# What Immunity Protein 45 Asks of a Nanobody

The target is an Immunity protein 45 domain-containing protein from Gammaproteobacteria.

Target sequence: MAKWQKLIEFKQDTIRLGAVLRLPAQYPYESVVEFMVFEPNDSCYGLGLMVRSGYKAGLTLVILPLESQPTNQRGLSTQWLITNWQKWVYPNCPVKQVWINEWPKKPKLPK

Starting nanobody, numbered straight along the chain: QVQLQESGGGLVQAGGSLRLSCTVSGRTDRLIALGWFRQAAGKGREFVAAMSWQDGSTYHTDSVKGRFTISKDSAKNTMYLQMNSLKPEDTAVYYCAHIRTASFNYSEELATNWGQGTQVTVSS

Structure prediction before any mutation:
């Protein structure tokens, strides 16, 4: 199982596609929600976050602005995400309560 | 390329009601959320209410909770704002906007497209 760590303690400059954020939440989500970094395929904007868990799984949470991505890199800027969490992502949860797992589990075919 | 058009504003006595409409056209297949903002004369634009277009969830600013109700008619691509128990401080130009978030922080910086606005005037 890949390791969960606090987002505010995450030391990499960028967060990759498929990374999962896990955090406490409230209605309309369950008491814990996960967001996943995804590619929205819109060159006018940066990456997006989608709901990965629960009854809202598959819905887009937000499409982030271009400034959320570093120049010449694929990924979501860690510092931008931390700094802009309250405005752009989910103000009902302080960013210090957010966990990240960039490598949630390498998929293997079931036996 | 989403276009937004408000209607339904006007002059009303305090305690009265109005229903605003926002009709959406253009690229409507990827709407995330629509919201109402308002701007009183000499003031900044403030958030009023929003609705997720994906799941129908709503959020209202505290000053309008219980008085304003946001709803939609998906077949007509139209969002409504039912404004009841109107007060003179509700006087403003009301704007609808497309917002690229379904979170509950609907600040105007997250809006990507705006209508032209409709005036609501509440007399005492």

Every structure and every verdict in this talk is a model's calculation, and nothing here has been measured at the bench.

## Phenylalanine 104 to glutamine, leucine 110 to alanine

We begin in CDR3, the nanobody's third binding loop, with a double edit: phenylalanine 104 to glutamine and leucine 110 to alanine. Together they are predicted to leave binding about unchanged, so the start remains the running best. Phe104 rests on the target's Pro28, and Gln104 finds no steady partner. Ala110 still touches Trp88, as Leu110 does. Perhaps neither side chain carries much of the binding in this pose.

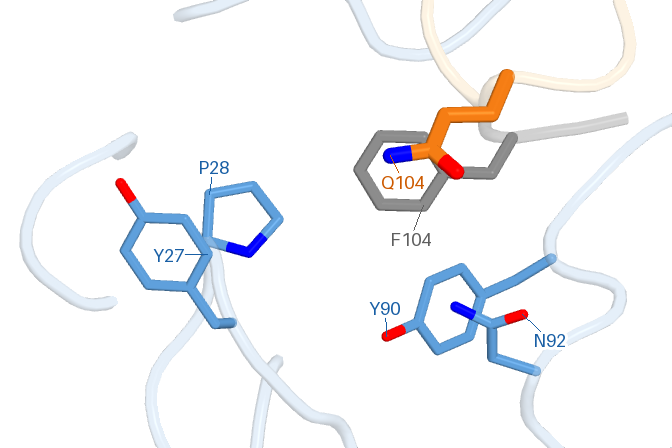
Phenylalanine 104 to glutamine, with the old side chain in gray, the new one in orange and target residues in blue, including Pro28 and Tyr90. Dashes in these pictures mark polar contacts in a single prediction; the text counts only contacts that most of the models share.

## Serine 57 to glycine, arginine 100 to leucine

Next, serine 57 to glycine in CDR2 comes with arginine 100 to leucine in CDR3. The pair is predicted to make no real difference, and the running best stands. Residue 57 has no steady target contact before or after. At position 100, leucine keeps arginine's packing on Tyr45 and the backbone pairing with Ile63, and adds contact with Trp88. A greasy side chain plausibly suits these neighbors well enough to replace the charged one.

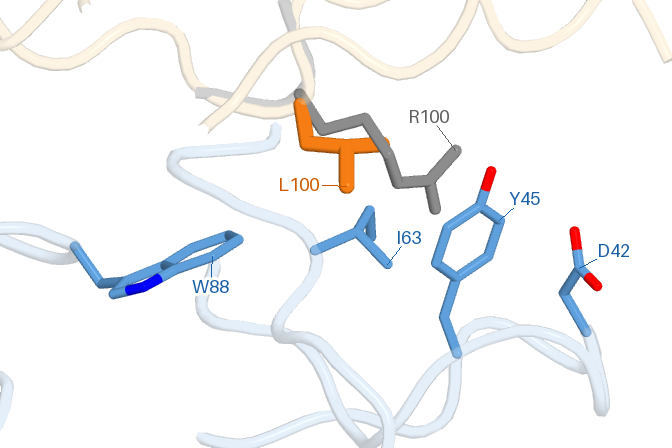
Arginine 100 to leucine, drawn with target residues Tyr45, Ile63, Trp88 and Asp42.

## Arginine 100 to lysine, phenylalanine 104 to isoleucine

Here arginine 100 to lysine joins phenylalanine 104 to isoleucine. Binding is again predicted to stay level, and neither edit is carried forward. Lys100 packs on the target's Tyr45 and Ile63 and keeps the backbone pairing with Ile63. Ile104 gives up Pro28 for a faint touch on Pro91 and Asn92. The likely reason for the tie at position 100 is similarity: lysine is also long and positively charged.

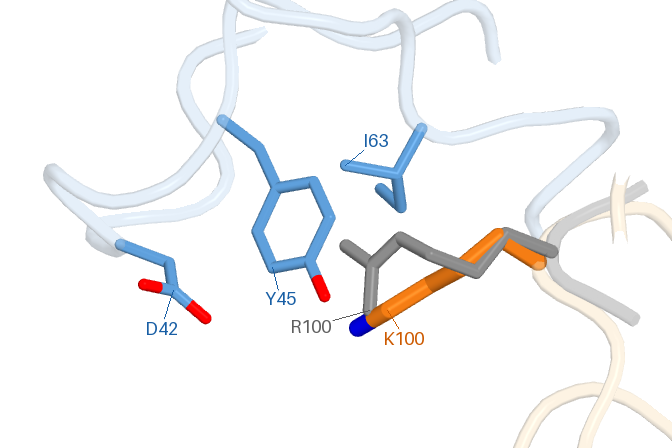
Arginine 100 to lysine, drawn with target residues Asp42, Tyr45 and Ile63.

## Serine 103 to threonine

Now a single edit in CDR3, serine 103 to threonine. It is predicted to neither strengthen nor weaken binding appreciably, so Ser103 stays. The serine side chain hydrogen-bonds to the backbone of the target's Val89; threonine instead packs on Leu61 and Val89. Threonine's extra methyl group may offset the lost hydrogen bond with hydrophobic contact.

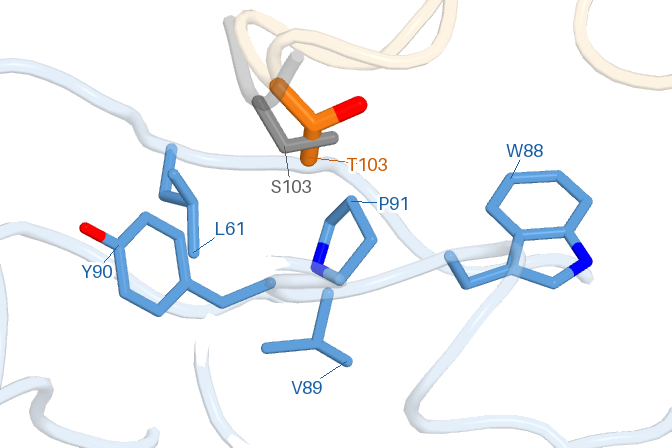
Serine 103 to threonine, drawn with target residues Leu61, Val89 and their neighbors Trp88, Tyr90 and Pro91.

## Threonine 101 to methionine

One residue back is threonine 101 to methionine. This variant, too, is predicted to bind about as well as the running best, which does not change. Thr101 packs on the target's Val62, and the longer methionine reaches Trp88 as well. Phe104 gains contact with Tyr90, while Ser103 loses its hydrogen bond to Val89. The added hydrophobic contact and the lost polar one may roughly cancel.

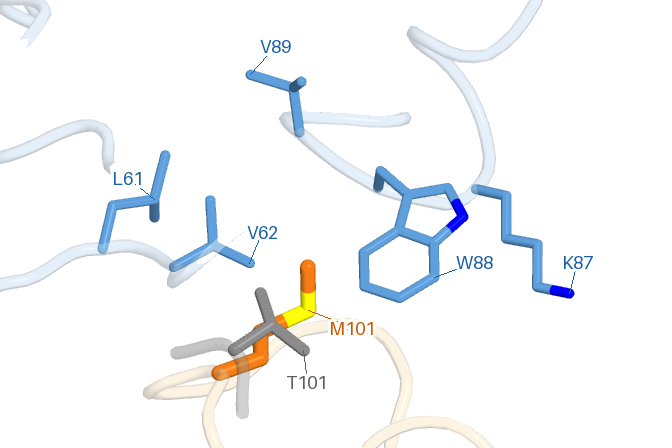
Threonine 101 to methionine, drawn with target residues Leu61, Val62, Lys87, Trp88 and Val89.

## Threonine 112 to arginine

Toward the end of CDR3 sits threonine 112, here changed to arginine. Predicted binding hardly moves, and threonine is kept. Both residues pack on the target's Tyr45, and arginine adds a hydrogen bond to it. That extra bond appears to buy little, perhaps because a long, flexible side chain pays a price for being held still.

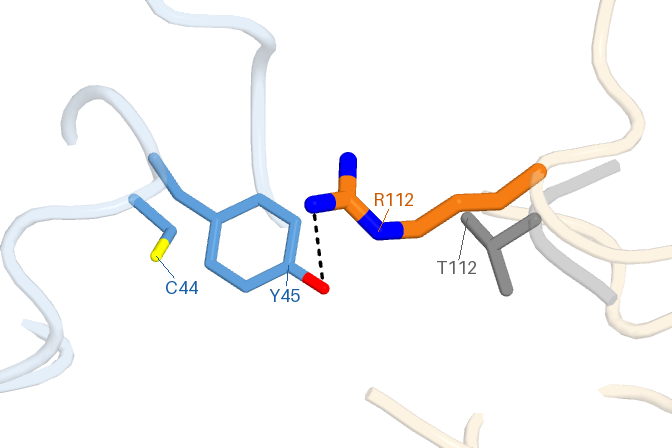
Threonine 112 to arginine, drawn with target residues Cys44 and Tyr45.

## Serine 103 to asparagine

Back at position 103, the edit is serine to asparagine. The prediction is another near tie, and the running best is still the starting design. Asn103 keeps the side-chain hydrogen bond to the backbone of Val89, while Phe104 loses its contact with Pro28. Asparagine is small and polar like serine, which probably explains why the swap is tolerated.

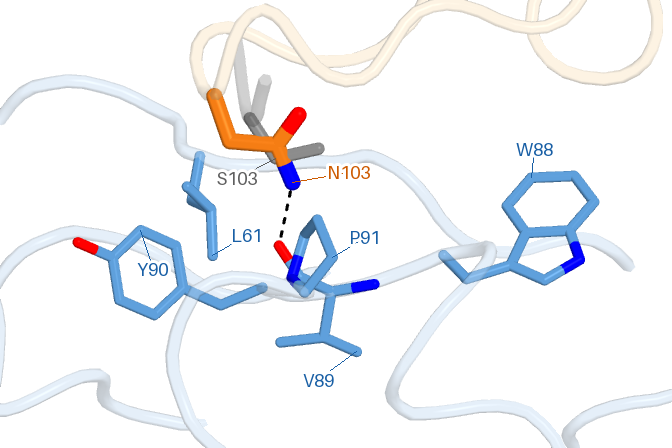
Serine 103 to asparagine, drawn with target residues Leu61, Trp88, Val89, Tyr90 and Pro91.

## Aspartate 55 to asparagine, asparagine 105 to tyrosine

This pair spans two loops: aspartate 55 to asparagine in CDR2 and asparagine 105 to tyrosine in CDR3. It is predicted to weaken binding, and both edits are dropped. Asp55 forms a salt bridge with the target's Lys56; neutral Asn55 cannot, and only grazes Lys56 and Leu59. Tyr105 still packs on Pro91 but loses Lys87, including a hydrogen bond to its backbone. The lost charge pairing is a plausible cause, though the pair doesn't separate the two edits.

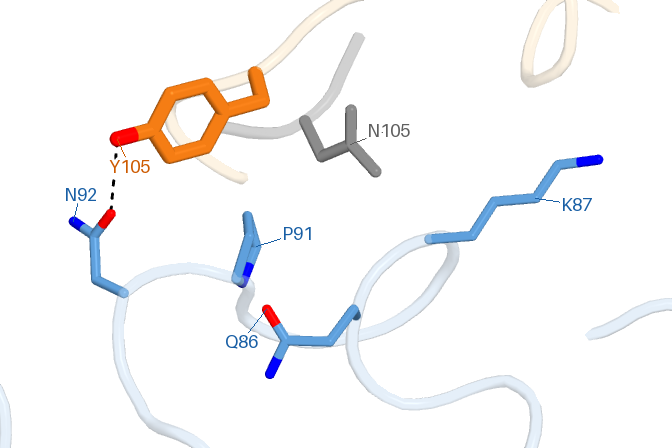
Asparagine 105 to tyrosine, drawn with target residues Gln86, Lys87, Pro91 and Asn92.

## Glutamine 54 to methionine

Next door in CDR2, glutamine 54 becomes methionine. This single edit is predicted to weaken binding, so Gln54 stays. Glutamine packs on the target's Leu59 and Thr60 and hydrogen-bonds to the backbone of Thr60. For methionine the model settles on no reliable placement. Methionine is similar in length but cannot make that hydrogen bond, which likely matters here.

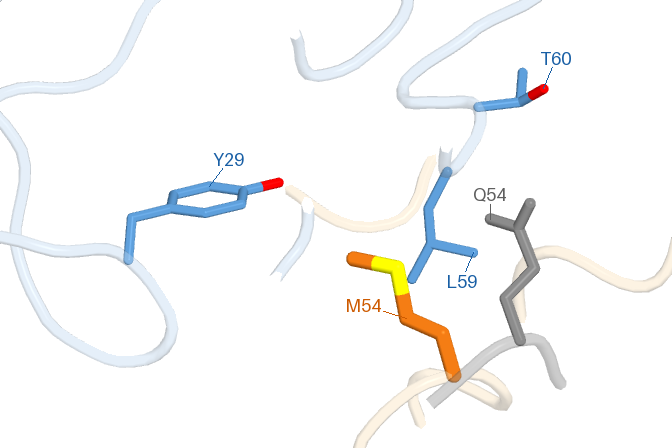
Glutamine 54 to methionine, drawn with target residues Tyr29, Leu59 and Thr60.

## Alanine 102 to asparagine, tyrosine 106 to phenylalanine

Two CDR3 edits arrive together: alanine 102 to asparagine and tyrosine 106 to phenylalanine. They are predicted to strengthen binding, and both enter the running best. Ala102 pairs with Leu61 backbone to backbone. Asn102 keeps that pairing, packs on Leu59 and adds a side-chain hydrogen bond to the backbone of Thr60. Residue 106 has no steady target contact either way. The new polar contact at 102 is the likelier source of the gain, but no variant isolates it.

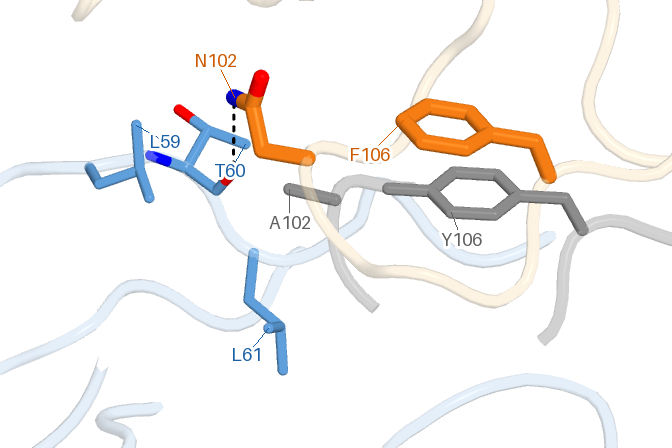
Alanine 102 to asparagine and tyrosine 106 to phenylalanine, drawn with target residues Leu59, Thr60 and Leu61.

## Tyrosine 59 to phenylalanine

With Asn102 and Phe106 in place, we move to CDR2 for tyrosine 59 to phenylalanine. Predicted binding is about the same, and tyrosine remains. Neither residue has a steady contact with the target, so removing one hydroxyl group would be expected to matter little.

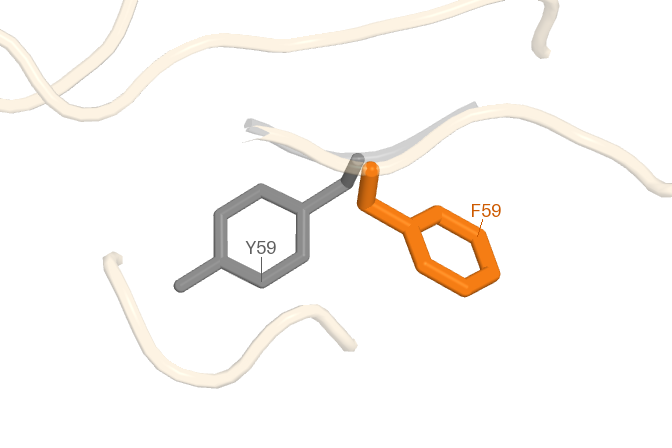
Tyrosine 59 to phenylalanine, where no target residue is close enough to be drawn.

## Arginine 100 to phenylalanine, asparagine 102 to arginine

Another CDR3 pair follows: arginine 100 to phenylalanine and asparagine 102 to arginine. It is predicted to weaken binding greatly, and neither is kept. In the running best, Arg100 packs on the target's Tyr45, Ile63 and Trp88, and Asn102 bonds to Thr60 and Leu61. The model places neither replacement with confidence. Two bulky changes so close together may disrupt the loop, but how much each contributes is unknown.

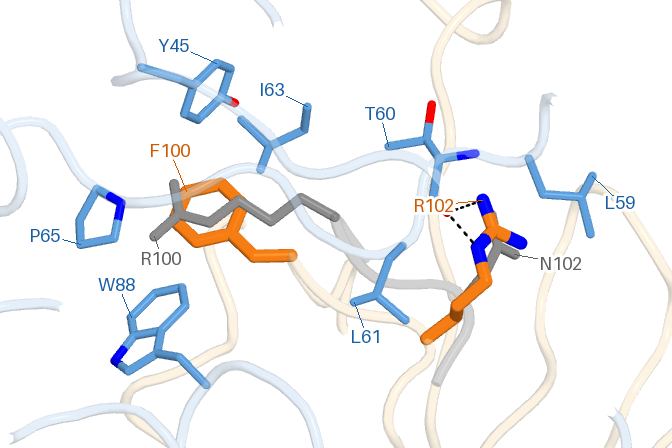
Arginine 100 to phenylalanine and asparagine 102 to arginine, drawn with target residues including Tyr45, Thr60, Leu61, Ile63 and Trp88.

## Asparagine 102 to phenylalanine

Position 102 again, this time alone: asparagine to phenylalanine. The edit is predicted to weaken binding, and Asn102 stays. Its bonds to the target's Thr60 and Leu61 disappear, and Phe102 only skims Tyr29 and Leu61. Elsewhere Arg27 gains a salt bridge with Asp42, but Arg100 loses its backbone pairing with Ile63. Phenylalanine's side chain is large and cannot hydrogen-bond, a probable mismatch with this spot.

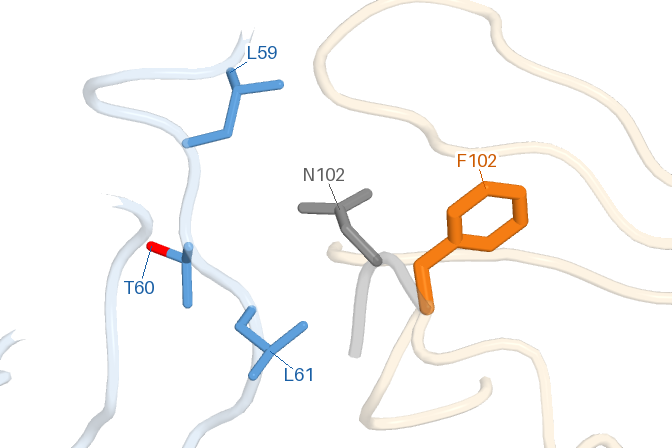
Asparagine 102 to phenylalanine, drawn with target residues Leu59, Thr60 and Leu61.

## Threonine 112 to serine

At position 112, threonine now becomes serine. This variant is predicted to strengthen binding, and Ser112 joins the running best. The contacts do not explain why. Serine merely brushes the target's Tyr45, where threonine packs on it, and Arg30, Arg100 and Phe104 each lose a contact as well.

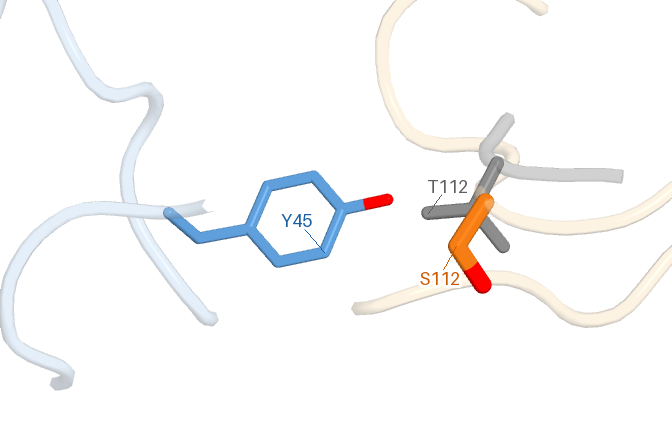
Threonine 112 to serine, drawn with target residue Tyr45.

## Arginine 100 to tyrosine, serine 103 to glutamate

Now arginine 100 to tyrosine is paired with serine 103 to glutamate. The pair is predicted to weaken binding greatly, so both edits are left behind. Tyr100 keeps the packing on Tyr45 and Ile63 but loses arginine's side-chain hydrogen bond to the backbone of Ile63. Glu103 even gains a salt bridge with the target's Lys56 and a hydrogen bond to Tyr29. These contacts do not account for so large a drop, a reminder that a new salt bridge guarantees nothing.

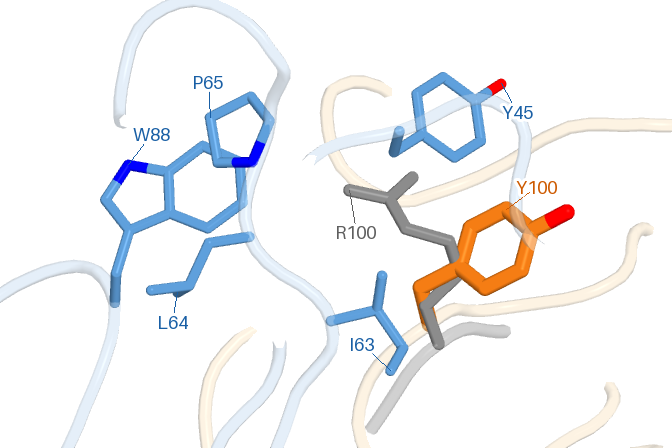
Arginine 100 to tyrosine, drawn with target residues Tyr45, Ile63, Leu64, Pro65 and Trp88.

## Isoleucine 32 to tyrosine, aspartate 55 to asparagine

Isoleucine 32 to tyrosine, in CDR1, comes with aspartate 55 to asparagine. Binding is predicted to weaken greatly, and the running best is unchanged. Tyr32 packs on the target's Thr60 and Ile63, just as Ile32 does. Asn55 loses the salt bridge with Lys56, and Gln54 loses a hydrogen bond to Thr60. The missing negative charge is again a reasonable suspect, though tyrosine's bulk could contribute.

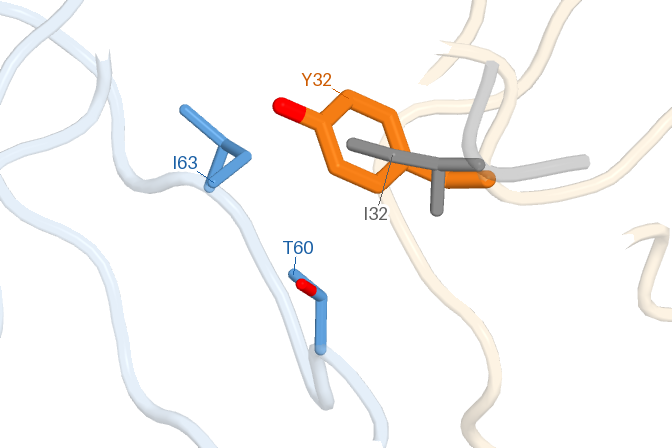
Isoleucine 32 to tyrosine, drawn with target residues Thr60 and Ile63.

## Tyrosine 59 to phenylalanine, on the newer background

Tyrosine 59 to phenylalanine returns, now with Ser112 present. The prediction is once more a near tie, and Tyr59 stays. Neither side chain steadily touches the target, which fits the small effect.

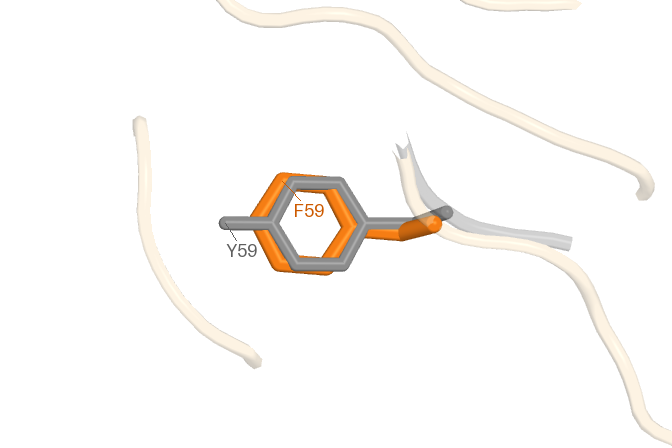
Tyrosine 59 to phenylalanine on the newer background, where no target residue is close enough to be drawn.

## Phenylalanine 104 to tryptophan

Phenylalanine 104 to tryptophan exchanges one aromatic for a larger one. Predicted binding is about level, and phenylalanine is retained. Both pack on the target's Tyr90 and Pro91, and Leu110 gains contact with Val62. With the same partners held, the added size seems to bring little.

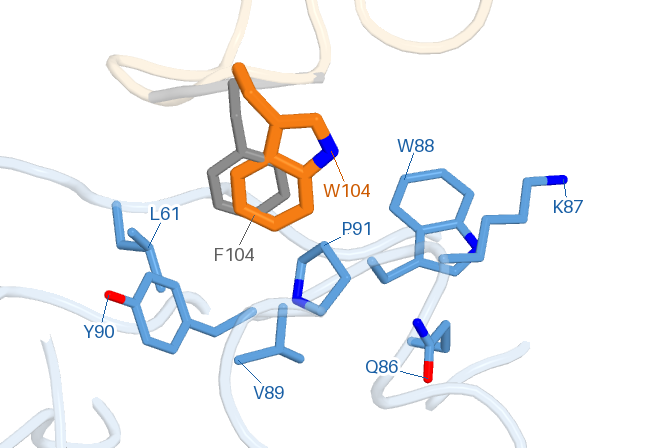
Phenylalanine 104 to tryptophan, drawn with target residues including Trp88, Tyr90 and Pro91.

## Arginine 100 to glycine

Finally, arginine 100 to glycine. The edit is predicted to strengthen binding, and Gly100 enters the running best. Arginine's contacts with Tyr45 and Ile63 vanish, and glycine barely meets Leu61 and Val62. The whole binder shifts on the target: Arg27 gains a salt bridge with Asp42 and Gln54 a hydrogen bond to the backbone of Gly58, while Ile32 and Asp55 lose some packing. Losing a bulky side chain may permit this shift, but the contacts alone do not prove it.

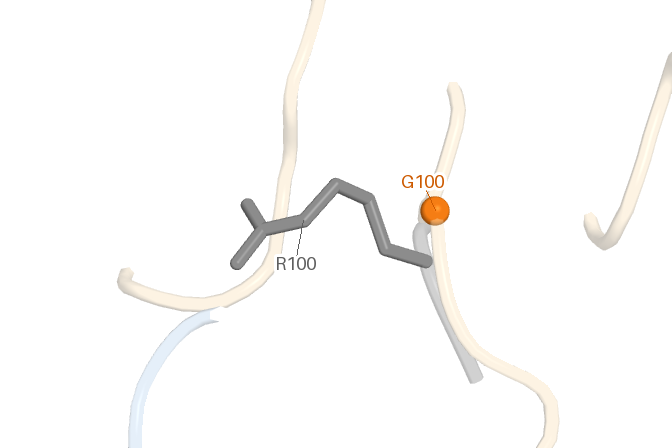
Arginine 100 to glycine, with the old binder laid onto the new pose and no target residue close enough to be drawn.

## The overall best

The best design carries glycine 100, asparagine 102, phenylalanine 106 and serine 112, and is predicted to bind far more strongly than the start.

Best design: QVQLQESGGGLVQAGGSLRLSCTVSGRTDRLIALGWFRQAAGKGREFVAAMSWQDGSTYHTDSVKGRFTISKDSAKNTMYLQMNSLKPEDTAVYYCAHIGTNSFNFSEELASNWGQGTQVTVSS

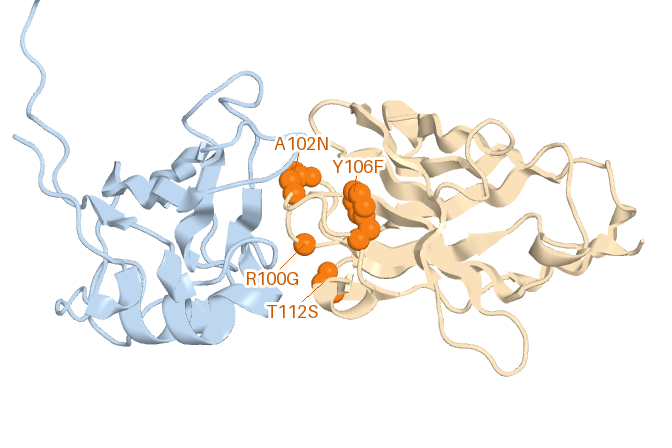
The whole final complex, with the target in pale blue, the binder in pale orange and the side chains that differ from the start as orange spheres.

## What this target wants from a binder

The predictions favor a polar grip on the target's exposed backbone around Leu59 to Leu61. Position 54 wants a side chain that can hydrogen-bond; methionine is predicted to be worse. Position 102 favors compact, polar asparagine. Phenylalanine there is predicted to weaken binding, and arginine appears only in a failing pair.

Charge should complement the target. Keep a negative charge at 55 to face Lys56: both variants without it are predicted to be weaker, though each carried a second edit. In the final model, Arg27 and Arg30 pair with Asp42, while Asp29 sits uncomfortably near that same negative charge. None of these three was varied.

Position 100 favors glycine in the later background. Leucine and lysine roughly tied with arginine earlier, while phenylalanine and tyrosine occur only in pairs predicted to be far weaker. At 112, small serine is favored over threonine, for reasons the contacts do not show.

Other positions are forgiving. Phe104 packs on Pro28, Tyr29 and Leu59 in the final model, yet its replacements came out about even. Position 103 accepts small polar residues; glutamate is a risk, seen only in a pair. Above all, avoid trading a backbone-binding polar side chain for a greasy one, and do not judge an edit by its contact list alone.